Changes to a minibinder against an MSS4 homolog

Target, the guanine nucleotide exchange factor MSS4 homolog from Aculeata: MSANKDINILKDQDEKNKLKVYCTFCPSKMLNAGVARLVNIEFNLPYIHRKGEGEADQQELITDYWLVEDMYTFENIGVSHTVDNVKYLACADCERGPVGWHDVSTKKSYIALSRVKHE

Starting binder, 85 residues: NNLILAEAIRRVRMPKGGLTVEELREAFEGILERYGVDAEVRFEEDGDSVVVAVRVTDLESEEEARRQFRGSAEALREFAERLSQ

Here is the predicted structure of the unmutated complex.
């Protein structure tokens, strides 16, 4: 899914995620509905590649994220070591990512709308 | 795509099945021990349900971390299945 241009159908009237959030590669649920808030913030997120594919250093500027203020809100999340004051977020079940990032300074987590499935 | 994970968090809501939180913890810690998982566990009581959260941190290697992550997920699944019967 290359675009979430209709982000208004993914949020409720309080800017919360209207739908559950899942990994795009496996059935793992990452967030229940109504627990994260839509925010617009610019971050260069490393590109997801399939295991064994080559372009290790490419990044994508992404601006639409589900903000999660408490790590224990996640139903399932994997977290990398700290890299340049952030930690990268991934599916803990299939270990694919990054699907988002975690700001070490603010302790807030951001899940890219374009890197997950909404159902 | 060599994302190396240092931590995983999993949360599951399940019925208490007539047990106290202390009995639930003892049962779940027994399951974790059988799976060889060293994890931080939180229980949040909610009426006749409980939310169980498990946090696993990276131990010594990628292989051990993956074993611990998989083991914690399997332990939670087994626990939830026992309580939903």
């Amino acid at each position: 899914m290359s675009a979430n241009k209709d982000i208004n159908i993914l949020k409720d009237q309080d800017e919360k995620n209207k739908l559950k959030v899942y990994c795009t590669f496996c059935p793992s649920k990452m967030l229940n509905a109504g627990v994260a808030r839509l925010v617009n913030i610019e971050f260069n997120l490393p590109y997801i590649h399939r295991k064994g594919e080559g372009e290790a250093d490419q990044q994508e500027l992404i601006t639409d994220y589900w903000l999660v203020e408490d790590m224990y809100t996640f139903e399932n999340i994997g977290v990398s070591h700290t890299v340049d004051n952030v930690k990268y977020l991934a599916c803990a079940d299939c270990e694919r990512g990054p699907v988002g990032w975690h700001d070490v300074s603010t302790k807030k987590s951001y899940i890219a709308l374009s890197r997950v499935k909404h159902e | 795509n060599n994302l190396i994970l240092a931590e995983a968090i999993r949360r599951v809501r399940m019925p208490k099945g007539g047990l106290t939180v202390e009995e639930l913890r003892e049962a779940f810690e027994g399951i974790l021990e059988r799976y060889g998982v060293d994890a931080e566990v939180r229980f949040e009581e909610d009426g006749d349900s409980v939310v169980v959260a498990v946090r696993v941190t990276d131990l010594e290697s990628e292989e051990e971390a993956r074993r611990q992550f998989r083991g914690s997920a399997e332990a939670l699944r087994e626990f939830a299945e026992r309580l939903s019967q």

The site centred on the target strand running from N76 to V79. The binder's first strand lay alongside it, with backbone hydrogen bonds from A6 and E7 to target V79, from I9 to target I77, and from R11 to target E75. Nearby, the target offered M71 and Y72 on a helix and the acidic D93 and E95 on a loop.

All structures and effects on binding were computed from a model's view of the interface, and none was measured. Each round altered the best design so far, called the reference, and was compared with it.

Round 1 made R66N in the binder's second helix, where the arginine lay against target E95 and formed a salt bridge with it. With R66N in place, the binder was predicted to underperform the reference by a wide margin. The variant could not be placed reliably on the target. Asparagine is short and neutral, so loss of the charge pair was a plausible cause.

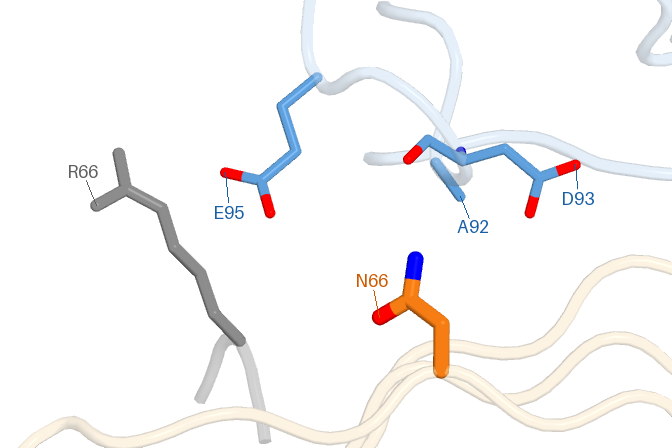
R66N laid onto the earlier design's pose, with the old side chain gray, the new one orange and target A92, D93 and E95 blue. In every panel, a dashed line is a polar contact in that particular model; some don't hold up in repeat predictions, and the text doesn't count them.

Round 2 tried L5H+A53Y. Binder L5, in the N-terminal loop, touched target G78, V79 and E95, while A53, on the third strand, touched target Y72. The variant's modelled binding fell short of the reference. H5 exchanged target V79 for A90 and Y53 stayed against Y72, but binder R11 lost its hold on Y72 and binder L3 left target G97. Either the more polar histidine or crowding by the tyrosine could have been responsible.

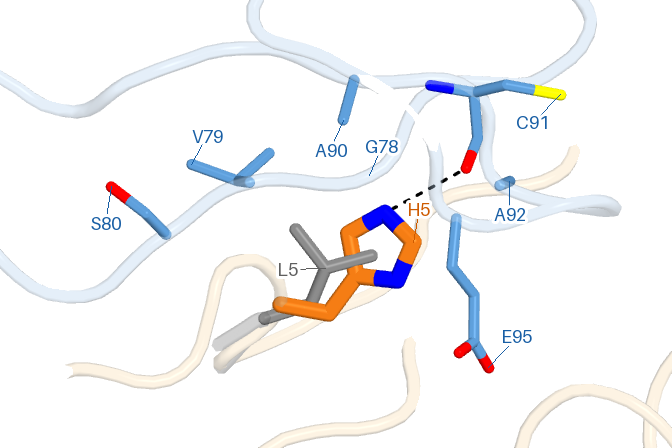
L5H among target G78, V79, A90 and E95.

Round 3 tried I9W+F69S. On the binder's first strand, I9 rested against target M71 and Y72; F69, in the second helix, had no lasting target contact. Engineered into the reference, the pair tightened predicted binding and was carried forward. W9 kept the old contacts and added packing against target I77, while S69 grazed target A92. Binder E7 gained a salt bridge to target K87, and binder N2 and L3 engaged target E95, although binder R11 and R55 stopped packing against Y72. The larger ring may have filled the hydrophobic patch better, but neither change was tested alone.

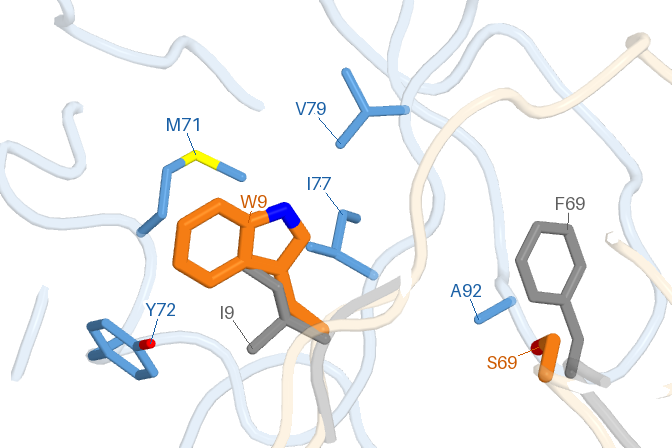
I9W+F69S with target M71, Y72, I77, V79 and A92.

Round 4 made R42Y on the binder's second strand, where the arginine leaned on target Y72. In the model, the change seemed unfavorable to binding, and it was dropped. Y42 still lay against Y72 and even added a hydrogen bond to it, so the contacts did not explain the result.

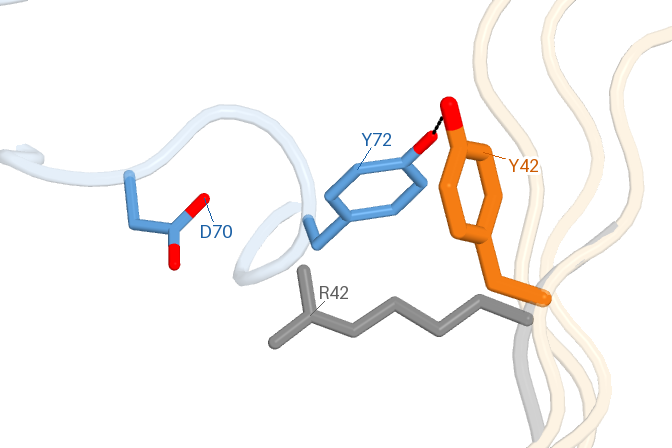
R42Y beside target D70 and Y72.

Round 5 combined L3S+W9M. Binder L3, in the N-terminal loop, nestled against target A90, G97 and P98 and shared a backbone hydrogen bond with E95; binder W9 covered target M71, Y72 and I77. With both changes, predicted affinity fell sharply. S3 only brushed target E95, M9 did not reach target M71, and binder N1 and N2 lost packing. The salt bridge from binder E7 to target K87 also went. Shrinking both hydrophobic side chains probably left too little surface buried.

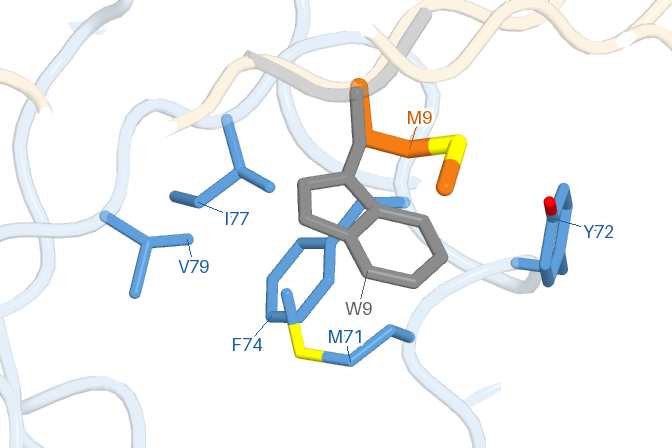
W9M with target M71, Y72, F74, I77 and V79.

Round 6 made A8P in the binder's first strand, where the alanine lightly touched target I77, G78 and A92. With A8P in place, the binder was computed to underperform the reference. It took a different pose, with P8 just reaching target Y72 and E75. Proline has no amide hydrogen and restricts the backbone, which likely disturbed the pairing strand.

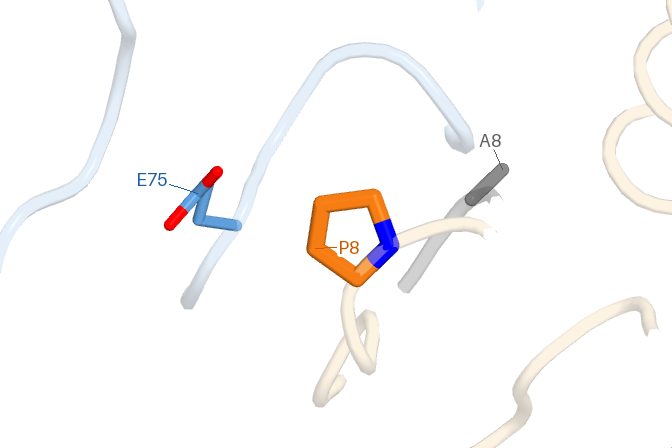
A8P near target E75, with the old binder laid onto the new pose.

Round 7 made E7L. This first-strand glutamate paired with the backbone of target V79, packed against that residue and formed a salt bridge with target K87. The variant's predicted binding lagged far behind the reference. No dependable pose emerged, though leucine's inability to pair with a lysine charge offered a possible reason.

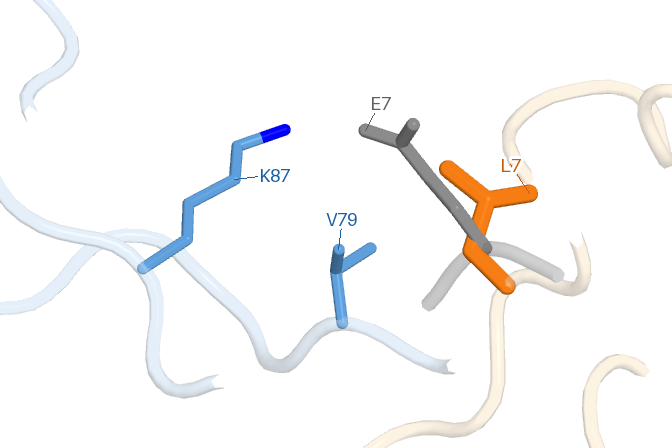
E7L with target V79 and K87.

Round 8 tried I4N+W9M. Binder I4, in the N-terminal loop, skimmed target S80 and H81, and W9 sat on target M71, Y72 and I77. Built into the reference, the pair loosened modelled binding. N4 made only glancing contact with target K51, S80 and H81. As in round 5, M9 missed target M71 and binder E7 lost its bridge to target K87, suggesting that tryptophan helped organize this patch, though the effect of I4N could not be separated.

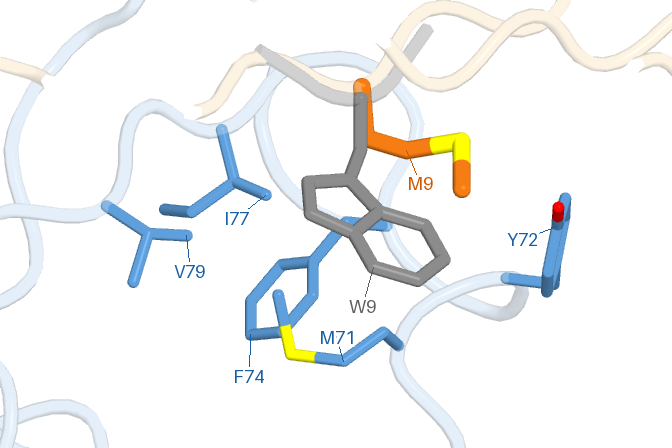
W9M amid target M71, Y72, F74, I77 and V79.

Round 9 made E7Q, replacing the binder glutamate that met target V79 and K87. The change appeared unfavorable to predicted binding. Q7 retained the backbone bond and packing at V79, but the salt bridge was gone, and binder N1 no longer lay against target H49. Glutamine is close to glutamate in size, so the missing charge was the likely cause.

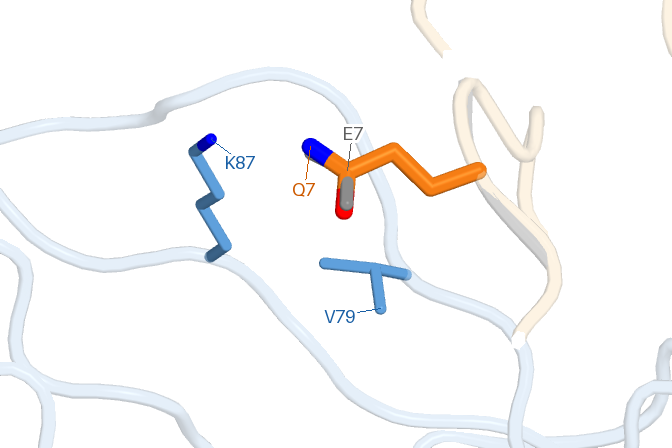
E7Q next to target V79 and K87.

Round 10 made R11F on the binder's first strand. The arginine hydrogen-bonded to the backbone of target Y72, lay against F74 and E75, and formed a salt bridge with E75. With R11F, computed affinity dropped steeply. F11 preserved the packing and the backbone pairing with target E75 but lost the side-chain polar bonds, and binder N1, N2 and L3 gave up contacts too. Packing alone apparently could not replace arginine's charged tip.

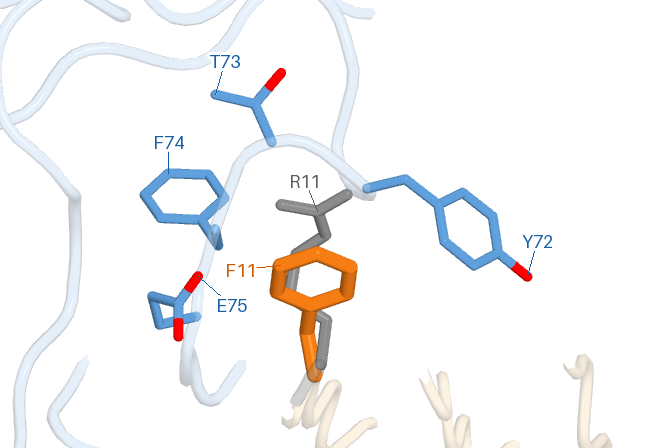
R11F with target Y72, T73, F74 and E75.

Round 11 tried E7W at the binder position facing target V79 and K87. Carrying E7W, the binder was predicted to perform far below the reference. W7 held on to V79 and reached target M71, with no salt bridge. Binder W9 shifted from target M71 to F74, while binder R11 lost F74 and its bond to target Y72. Besides removing the charge, the bulky ring seemed to displace its neighbours.

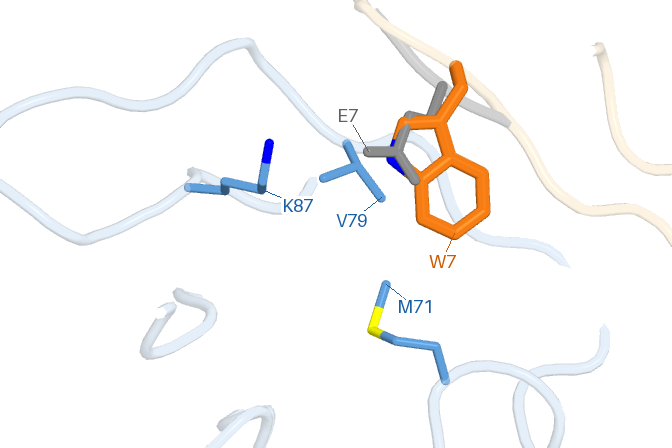
E7W with target M71, V79 and K87.

Round 12 combined E7Y+R11K, altering the binder residues that formed salt bridges with target K87 and E75, respectively. The variant's modelled binding badly underperformed the reference. Its placement was too uncertain to assign contacts. Losing the acid at position 7 may have sufficed, although lysine also offers fewer hydrogen bonds than arginine.

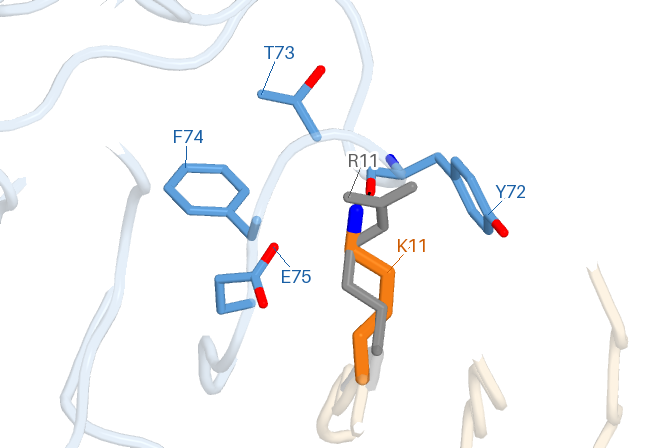
R11K with target Y72, T73, F74 and E75.

Round 13 made I4V, at the binder loop residue that skimmed target S80 and H81. Introduced into the reference, I4V tightened predicted binding, and the variant became the new reference. V4 touched the same residues just as lightly, and binder N1 lost its packing on target H49. The contacts gave no clear reason for the gain.

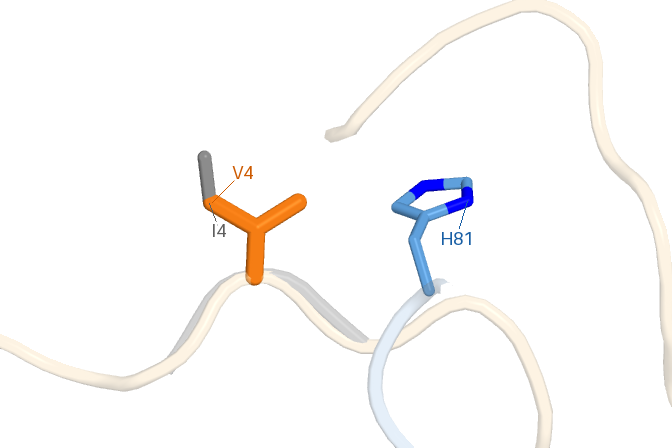
I4V near target H81.

Round 14 made R13E, farther along the binder's first strand, where the arginine had no persistent contact with the target. Placed in the reference, it seemed unfavorable to computed binding. E13 made no stable contact either, leaving the result unexplained. Longer-range repulsion from the site's acidic residues was one possibility.

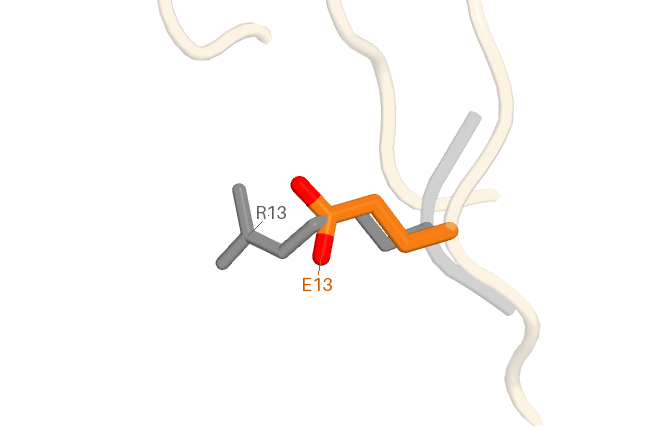
R13E, with no target residue close enough to be drawn.

Round 15 made A8I, where the binder's first-strand alanine grazed target I77 and G78. With A8I, predicted affinity rose greatly, and the change was kept. I8 itself only brushed target I77 and A92. Elsewhere, binder L59 gained a backbone hydrogen bond to target H81, while binder L5 and R66 lost packing on target V79 and E95, respectively. These shifts hardly accounted for so large a gain; isoleucine favors strand geometry and may have steadied the pairing strand.

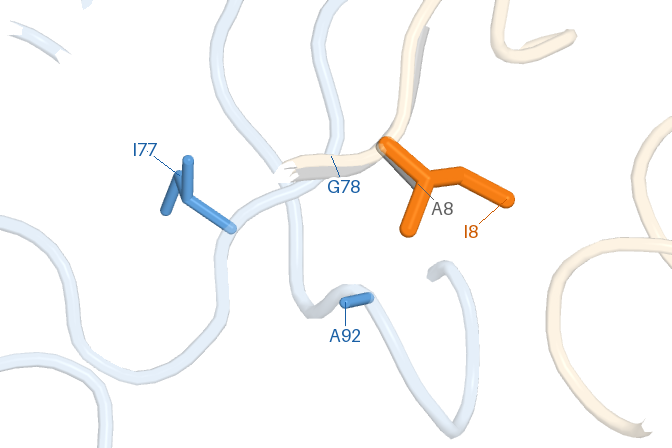
A8I with target I77, G78 and A92.

Round 16 made I8L, replacing the isoleucine that brushed target I77 and A92. With I8L in place, the binder roughly matched the reference in predicted binding, and I8 was retained. L8 settled against target A92. Because leucine lacks isoleucine's beta branch, their shared hydrophobic bulk seemed the likelier advantage over alanine.

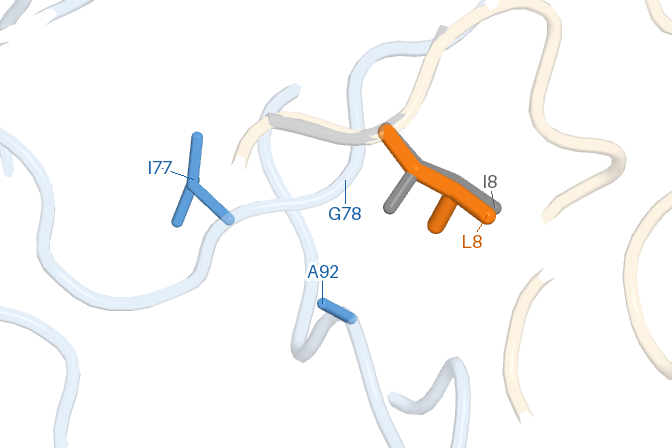
I8L with target I77, G78 and A92.

Round 17 made S69D in the binder's second helix. By then, the serine was hydrogen-bonded to the backbone of target A92. The variant's predicted binding fell far short of the reference. D69 had no consistent target contact, and binder L59 lost its bond to target H81, although binder R42 gained a salt bridge with target D70. Aspartate probably suffered from lacking serine's hydroxyl donor and from bringing negative charge toward target D93 and E95.

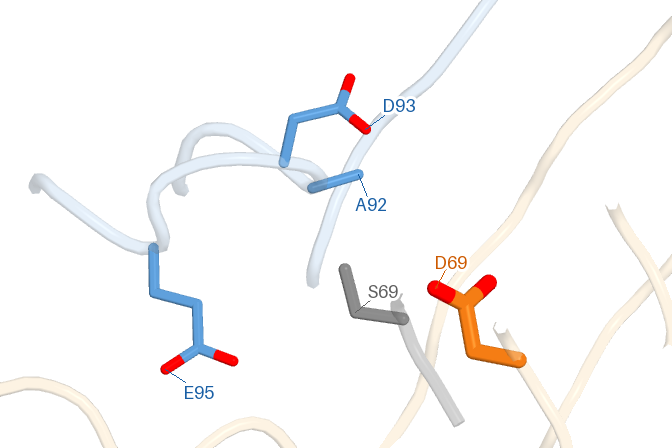
S69D with target A92, D93 and E95.

Round 18 made R10V on the binder's first strand, where the arginine hydrogen-bonded to target N76 and formed a salt bridge with target D93. Engineered into the reference, R10V greatly loosened modelled binding. V10 made only faint contact with target E75 and N76. Valine suits strands, but presumably lacked the reach and charge useful here.

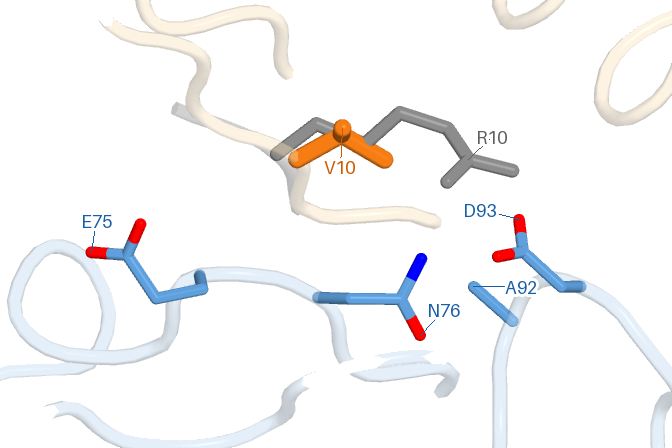
R10V with target E75, N76, A92 and D93.

The best design was the reference from round 15, carrying I4V+A8I+I9W+F69S. It was predicted to bind far better than the start, and its interface was modelled with confidence.

Final binder: NNLVLAEIWRRVRMPKGGLTVEELREAFEGILERYGVDAEVRFEEDGDSVVVAVRVTDLESEEEARRQSRGSAEALREFAERLSQ

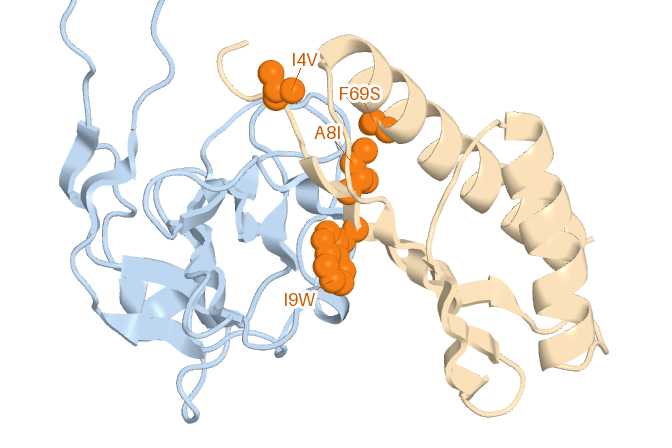
The whole final complex, with the target pale blue, the binder pale orange and the side chains that differ from the start as orange spheres.

Overall, the predictions favored a binder strand, positions 6 to 11, paired with the target backbone at E75, I77 and V79. Along it, they preferred charges complementary to the target's: binder E7 for K87, R10 for D93 and R11 for E75. Between these, they favored tryptophan at binder position 9 over target M71, Y72 and I77, though that position was only changed together with others, and isoleucine or leucine at position 8.

Around the strand, the favored binder kept hydrophobic L3 against target Y88, A90, G97 and P98 and L5 against target G78 and E95, with valine between them. Binder R42 and A53 lay on target Y72. From the second helix, R66 paired with target E95 and the small, neutral S69 bonded to the backbone of target A92. The predictions argued against removing the salt-bridging charges, putting proline in the pairing strand, shrinking binder positions 3 and 9 together, placing tyrosine at 42, or introducing acids at 13 or 69.